User: The target is a DUF2513 domain-containing protein from Ignavibacteriota: MKRDYDLIRFILIDVEADVDEWSDAVNQQAKAEYDVINGHVELLVDHGELKYPTDNKGQYDVLIDGTWIPSLCKLTMEGHDLLGNIRNPSIFKKIKQKVENIGGQVSLEIFKTVAAETFKSAVGIS
The starting nanobody is: QVQLQESGGGLVQAGGSLRLSCAASGSIEGIEYTTWYRQAPGKQREWVATMYKSGSKVYASSVEGRFTLSRDNAKNTVYLQMNSLKPEDTAVYYCNLKARKQDYWGQGTQVTVSS

A model of the two together, with the target as the first chain:
Amino acid sequence: MKRDYDLIRFILIDVEADVDEWSDAVNQQAKAEYDVINGHVELLVDHGELKYPTDNKGQYDVLIDGTWIPSLCKLTMEGHDLLGNIRNPSIFKKIKQKVENIGGQVSLEIFKTVAAETFKSAVGIS
Amino acid sequence: QVQLQESGGGLVQAGGSLRLSCAASGSIEGIEYTTWYRQAPGKQREWVATMYKSGSKVYASSVEGRFTLSRDNAKNTVYLQMNSLKPEDTAVYYCNLKARKQDYWGQGTQVTVSS
């Protein structure tokens, strides 16, 4: 699955807002393809930016059709830190430009590093 | 009993600017976010930008860098500053306020950008 960092930003903002349904920002970015949204949510949960309840077998408590429920997603500390670095649209644009210069498809860890460094530079912290 | 009123639309030349306002009257509990949509003749309504209660702002790619959200909490008003307007921005602009129990819609304001 190709990682869409615009979609990741929109998902994190929706989770912070505790939405009952994914916003039009999320749905439009994913072109209403639910497997794209669900895949990005799973990536964030597996990587530790989000947490999500599991059933008694240790499997994620998703709907039968594989749908992740937005109101059951919660930001972890790592999720809050990432969102803090990418929330501002102007800073996020700079982060995307740097990622494009590296080759456009970087791991979430590299993305988080670029985001943190870009945020520090934008607010004048060395 | 909540009412939304858009204003600030009009006719402007390409490259110009307009500021749209979405003013809410009445008492609203559980506000999640306020969204601007637009609809050109013969086209489907499209998402433009969303202002979250937290102050987070998200923009459609077609307007990012040109449009800016802001708000005045004392006036219960969300603003859409539209700069560098293009003829393809011509549309009726609607605001929608999403609350936990229901959505609220304004009547729309016409924006026309001439070349």
How does it sit?

Model: All structures and binding outcomes here are predictions from a modelled interface, not measurements. Numbering runs sequentially along each chain, without an antibody scheme.

The nanobody meets a mostly helical surface. In CDR2, Y52 lies against target I13 and A17 and hydrogen-bonds to target D14 and S23, while S56 and V58 reach target R87 and F10, respectively. In the framework, Y37 hydrogen-bonds to target D24, and W47 covers target F10, D24, A25 and Q28.

User: The first step changes the nanobody's Y to I at position 52 and S to R at position 54, which grazes target E16 and R87. What happens?

Model: By the model, binding is far less likely, and no reliable pose emerges. Losing tyrosine's ring and hydrogen bonds probably contributes. The starting design stays.

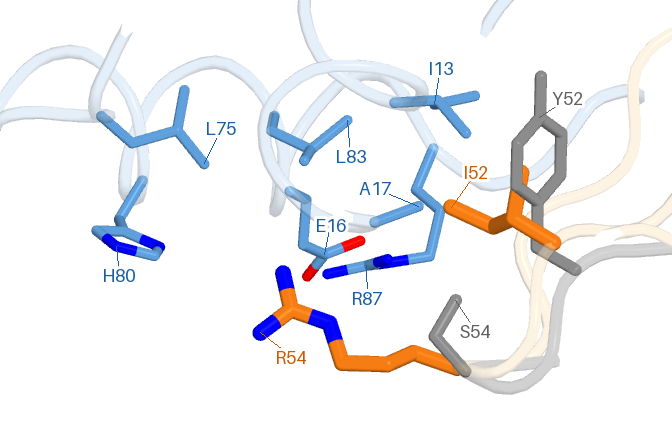
Y to I at position 52 and S to R at position 54 on the earlier pose, with old side chains gray, new ones orange, and target residues, including I13 and E16, blue. Dashes in these pictures mark polar contacts in a single prediction; the text follows the consensus of the predictions, so the two can differ.

User: What about Y to R at position 52, with R to L at position 100, a CDR3 site lacking steady contact?

Model: The model finds this far less likely to bind and cannot place it confidently. Flexible, charged arginine may suit target I13 and A17 poorly.

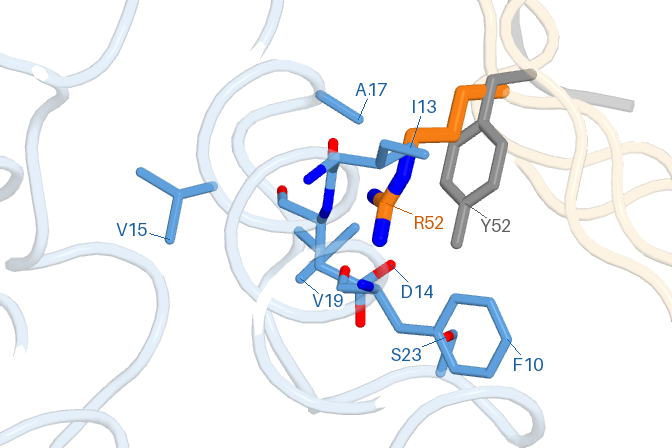
Y to R at position 52 on the earlier pose, near target I13 and A17.

User: Suppose Y to R at position 52 accompanies E to Q at position 32, in CDR1, which brushes target D18 and V19?

Model: Predicted binding is again far less likely, with no dependable pose. Suspicion falls on the shared loss of Y52.

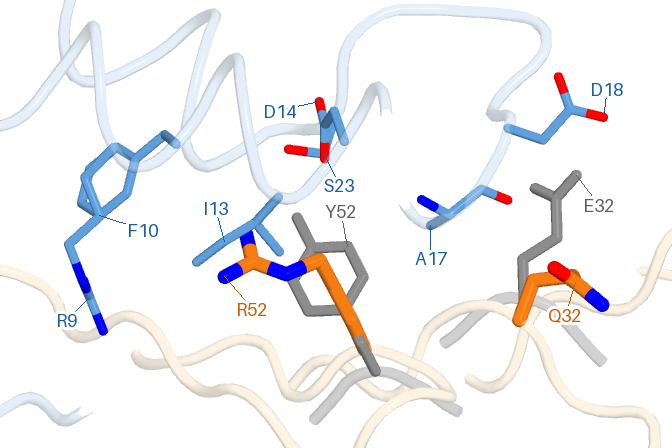
Y to R at position 52 and E to Q at position 32, overlaid near target D14 and D18.

User: Next come S to L at position 56 and V to A at position 58. Serine touches target I13 and hydrogen-bonds to target R87; valine rests on target F10.

Model: This pair is far less likely to bind in the model, and its placement is uncertain. Leucine cannot make serine's hydrogen bond, and alanine may leave a gap.

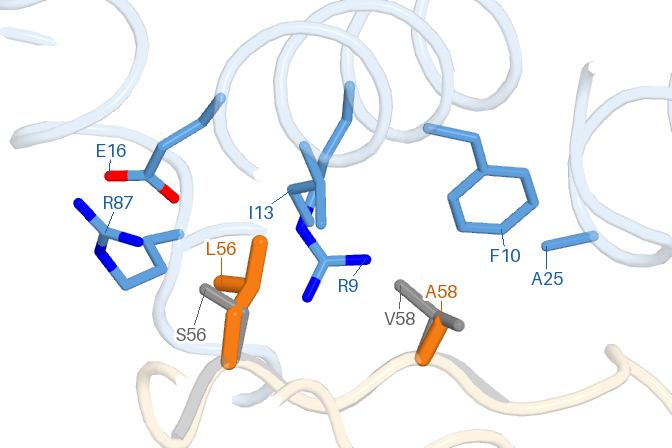
S to L at position 56 and V to A at position 58, overlaid near target R87 and F10.

User: And Y to V at position 52 with V to I at position 58, at the contacts with target I13 and F10?

Model: Binding becomes far less likely by the model, so the start remains the best design so far. Without a trustworthy pose, the missing tyrosine is only a plausible cause.

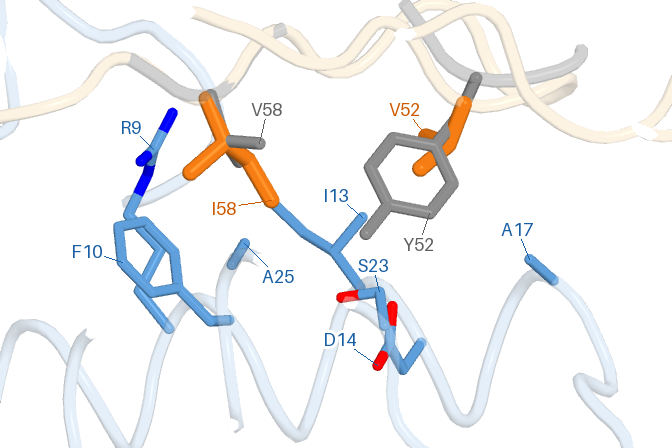
Y to V at position 52 and V to I at position 58, overlaid near target I13 and F10.

User: What of S to D at position 56, beside target R87, and K to E at position 57, whose backbone hydrogen-bonds to target R9?

Model: The model makes this far more likely to bind, and both substitutions carry forward. D56 still touches target I13 and forms a salt bridge with target R87, which may outweigh repulsion from nearby target E16. E57 keeps the backbone bond, and nanobody E64 gains a salt bridge with target K96. Neither substitution can take sole credit.

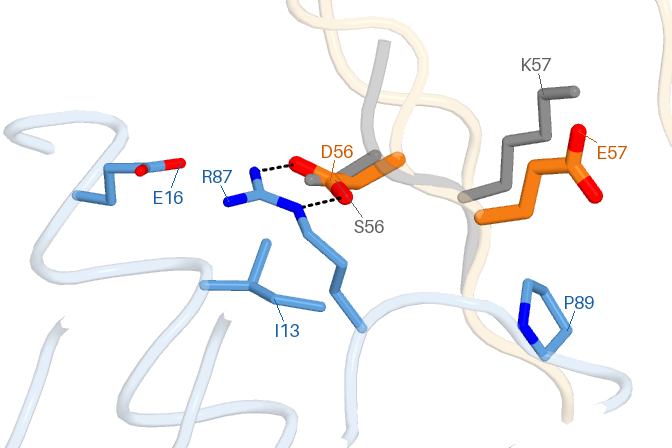
S to D at position 56 and K to E at position 57, near target I13, E16 and R87.

User: From there, how about D to K at position 56, facing target R87, and V to T at position 58, on target F10?

Model: It is predicted to be far less likely to bind, with no settled pose. Lysine probably repels the arginine, while threonine brings polarity to a hydrophobic contact.

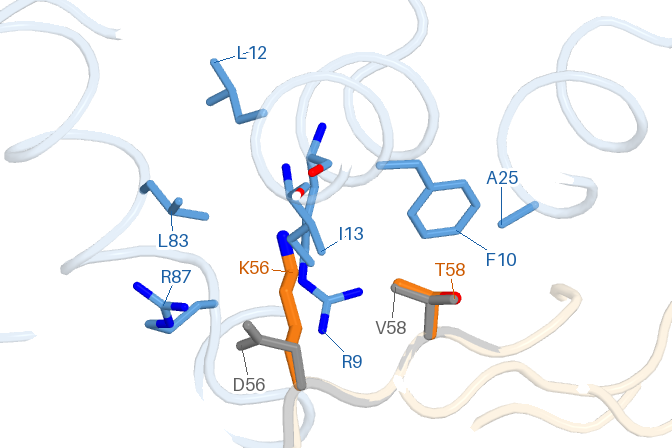
D to K at position 56 and V to T at position 58, overlaid near target R87 and F10.

User: Consider Y to M at position 52 and V to S at position 58, which cover target I13 and F10.

Model: Modelled binding is far less likely, and the pose is unresolved. Both contacts plausibly lose packing surface.

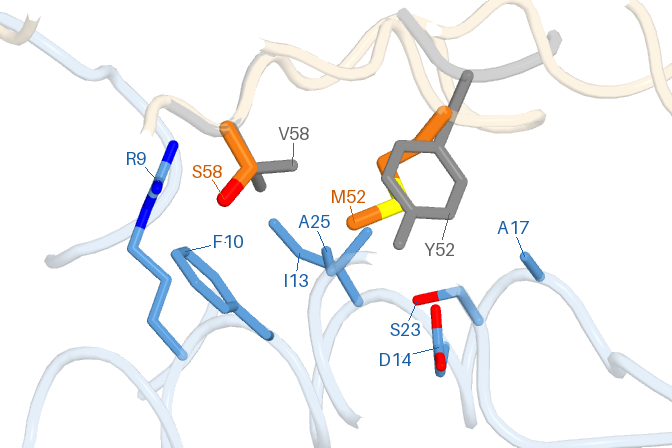
Y to M at position 52 and V to S at position 58, overlaid near target I13 and F10.

User: And Y to R at position 52 with Y to H at position 59, which leans on target P89?

Model: That too is far less likely to bind, by the model, and lacks a clear pose. Losing Y52 could explain it, leaving histidine's effect unknown.

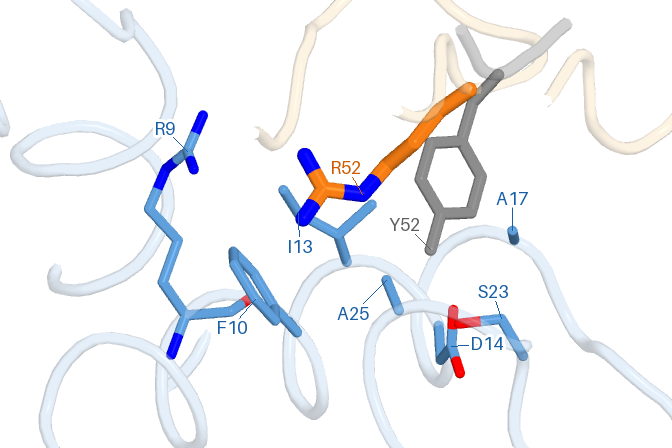
Y to R at position 52 on the earlier pose, near target D14 and S23.

User: The next step takes Y to L at position 33, a CDR1 contact with target S23, and V to L at position 58, against target F10.

Model: The model rates it more likely to bind, making it the best design so far. The pose shifts: L33 meets target V19, and L58 spans target F10 and A25. Nanobody W47 leaves target F10, E57 loses its backbone bond, and E64 is no longer near the like-charged target D6. The new hydrophobic packing may help offset the lost contacts.

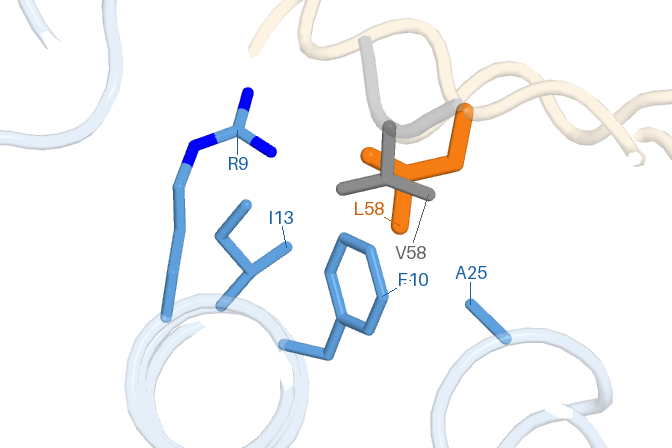
V to L at position 58, near target F10 and A25.

User: Now take D to E at position 56, the partner of target R87, and L to D at position 58, on target F10 and A25.

Model: Binding is computed to be far less likely, without a reliable pose. Aspartate probably suits that nonpolar patch badly, and glutamate may be too long.

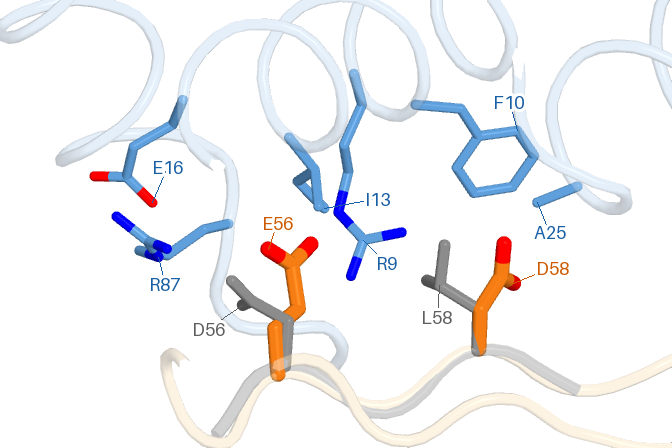
D to E at position 56 and L to D at position 58, overlaid near target R87 and F10.

User: What about T to V at position 35, which skims target D24, and Y to L at position 52, against target I13 and A17?

Model: The prediction is that binding is far less likely. In a shifted pose, V35 has no steady contact and L52 only grazes target I13. Contacts gained elsewhere apparently cannot replace tyrosine's packing and hydrogen bonds.

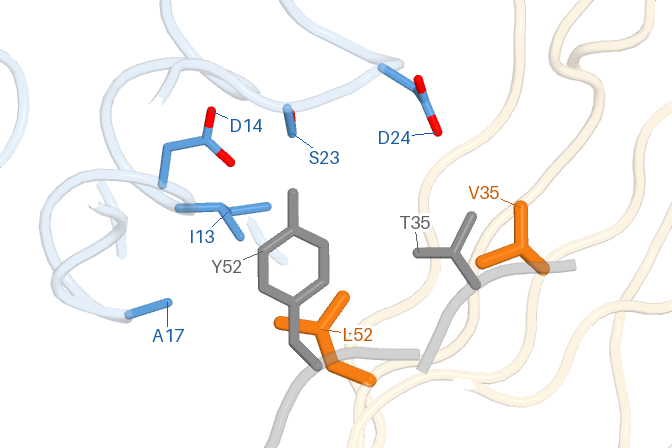
T to V at position 35 and Y to L at position 52, near target D24 and I13.

User: And S to R at position 54, lightly touching target E16 and R87, with K to R at position 98, which has no steady partner?

Model: By the model it is less likely to bind, so neither is kept. R54 forms a salt bridge with target E16, and R98 with target D20. R54 also nears positive target R87, a possible cost, but the contacts do not fully explain the decline.

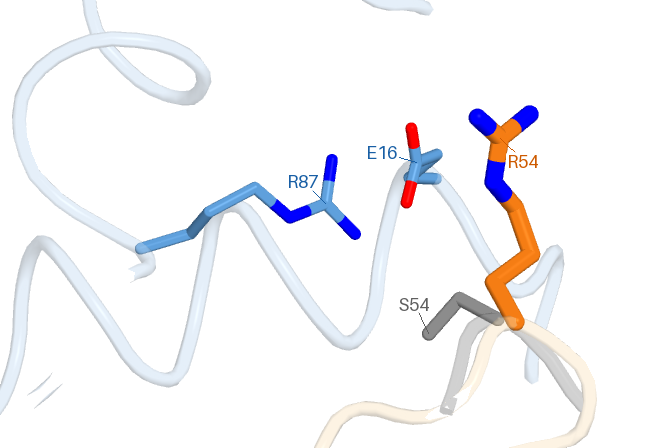
S to R at position 54, near target E16 and R87.

User: How do T to S at position 35, near target D24, and D to G at position 56, paired with target R87, fare?

Model: They leave predicted binding far less likely and the pose uncertain. Glycine cannot form the salt bridge and may loosen the loop.

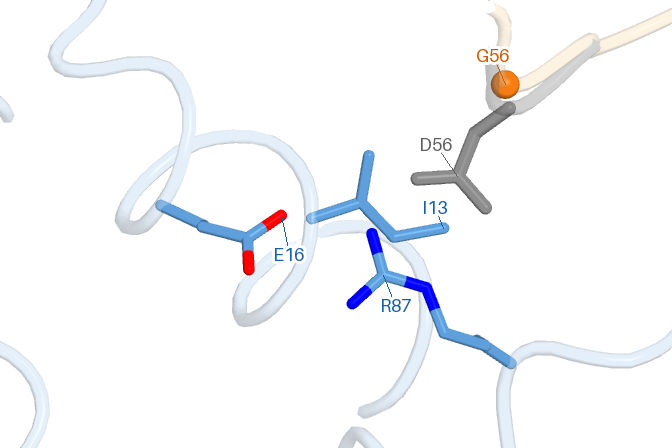
D to G at position 56 on the earlier pose, near target I13 and R87.

User: Then D to R at position 56 and L to M at position 58, at the contacts with target R87 and F10?

Model: The model finds no firm placement and judges binding far less likely. As with lysine, charge reversal beside target R87 is a probable cause.

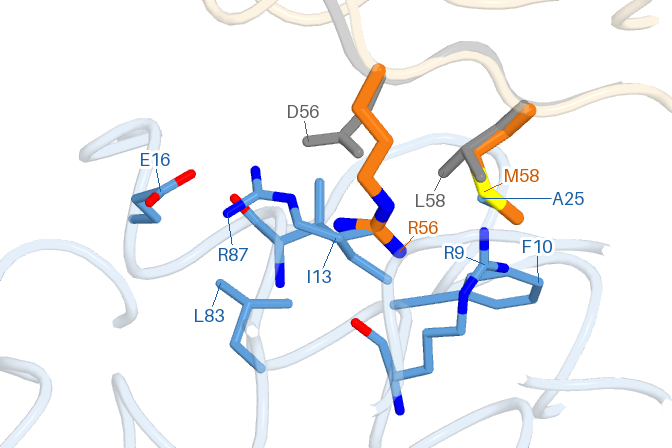
D to R at position 56 and L to M at position 58, overlaid near target R87 and F10.

User: What of T to R at position 50, which just reaches target D24, and D to V at position 56, beside target R87?

Model: This variant is far less likely to bind by the model, with no convincing pose. Valine lacks the charge, and arginine may crowd the interface.

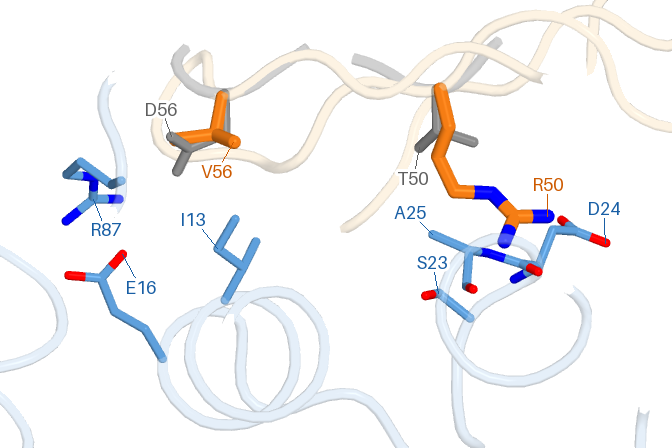
T to R at position 50 and D to V at position 56, overlaid near target D24 and R87.

User: Take L to R at position 33, on target V19, and Y to I at position 52, on target I13 and A17.

Model: Binding comes out far less likely in the model. The pose moves, R33 finds no steady partner, I52 only brushes target I13, and L58 leaves target A25. Lost packing and hydrogen bonds probably account for it.

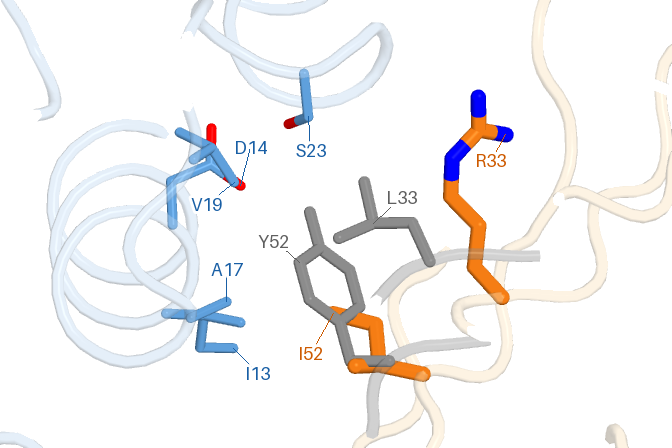
L to R at position 33 and Y to I at position 52, near target V19 and I13.

User: And E to L at position 32, now grazing target A17, with R to K at position 100, which lacks steady contact?

Model: This is more likely to bind, by the model, and both substitutions stay. K100 lies against target D18 and forms a salt bridge with it, while L32 lightly touches target A17, D18 and V19. The bridge may help, as may removing a negative charge near this acidic loop.

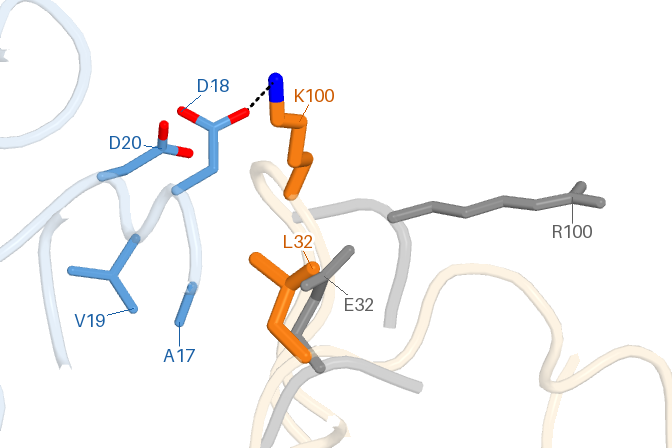
E to L at position 32 and R to K at position 100, near target D18 and V19.

User: Which design is best overall, and what does this target want?

Model: The best carries L32, L33, D56, E57, L58 and K100: QVQLQESGGGLVQAGGSLRLSCAASGSIEGILLTTWYRQAPGKQREWVATMYKSGDELYASSVEGRFTLSRDNAKNTVYLQMNSLKPEDTAVYYCNLKAKKQDYWGQGTQVTVSS
Its modelled interface is confident, and it is predicted to be far more likely to bind than the start.

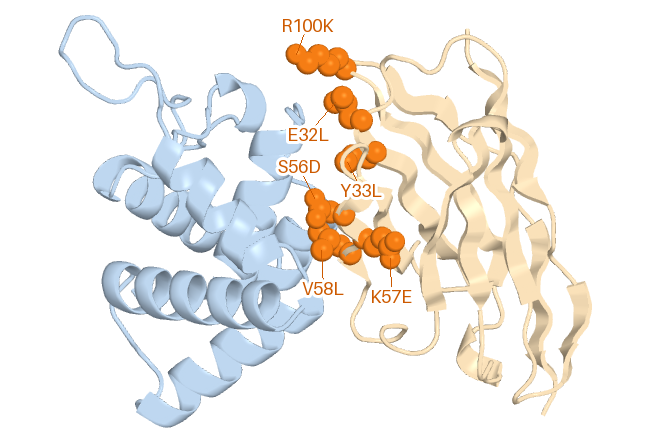
The final complex, with the target pale blue, the nanobody pale orange and substituted side chains as orange spheres.

The predictions favor tyrosine at nanobody position 52, packing against target I13 and A17 and hydrogen-bonding to target D14 and S23. They favor a short acidic side chain at 56 for target R87, leucine at 58 for target F10 and A25, leucine at 33 for target V19, and lysine at 100 for target D18. Framework Y37 and W47, never varied, hold the area around target D24.

They disfavor replacing Y52 or D56, putting small or polar residues at 58, and assuming extra salt bridges always help. Because every substitution comes paired with another, these individual preferences remain inferences.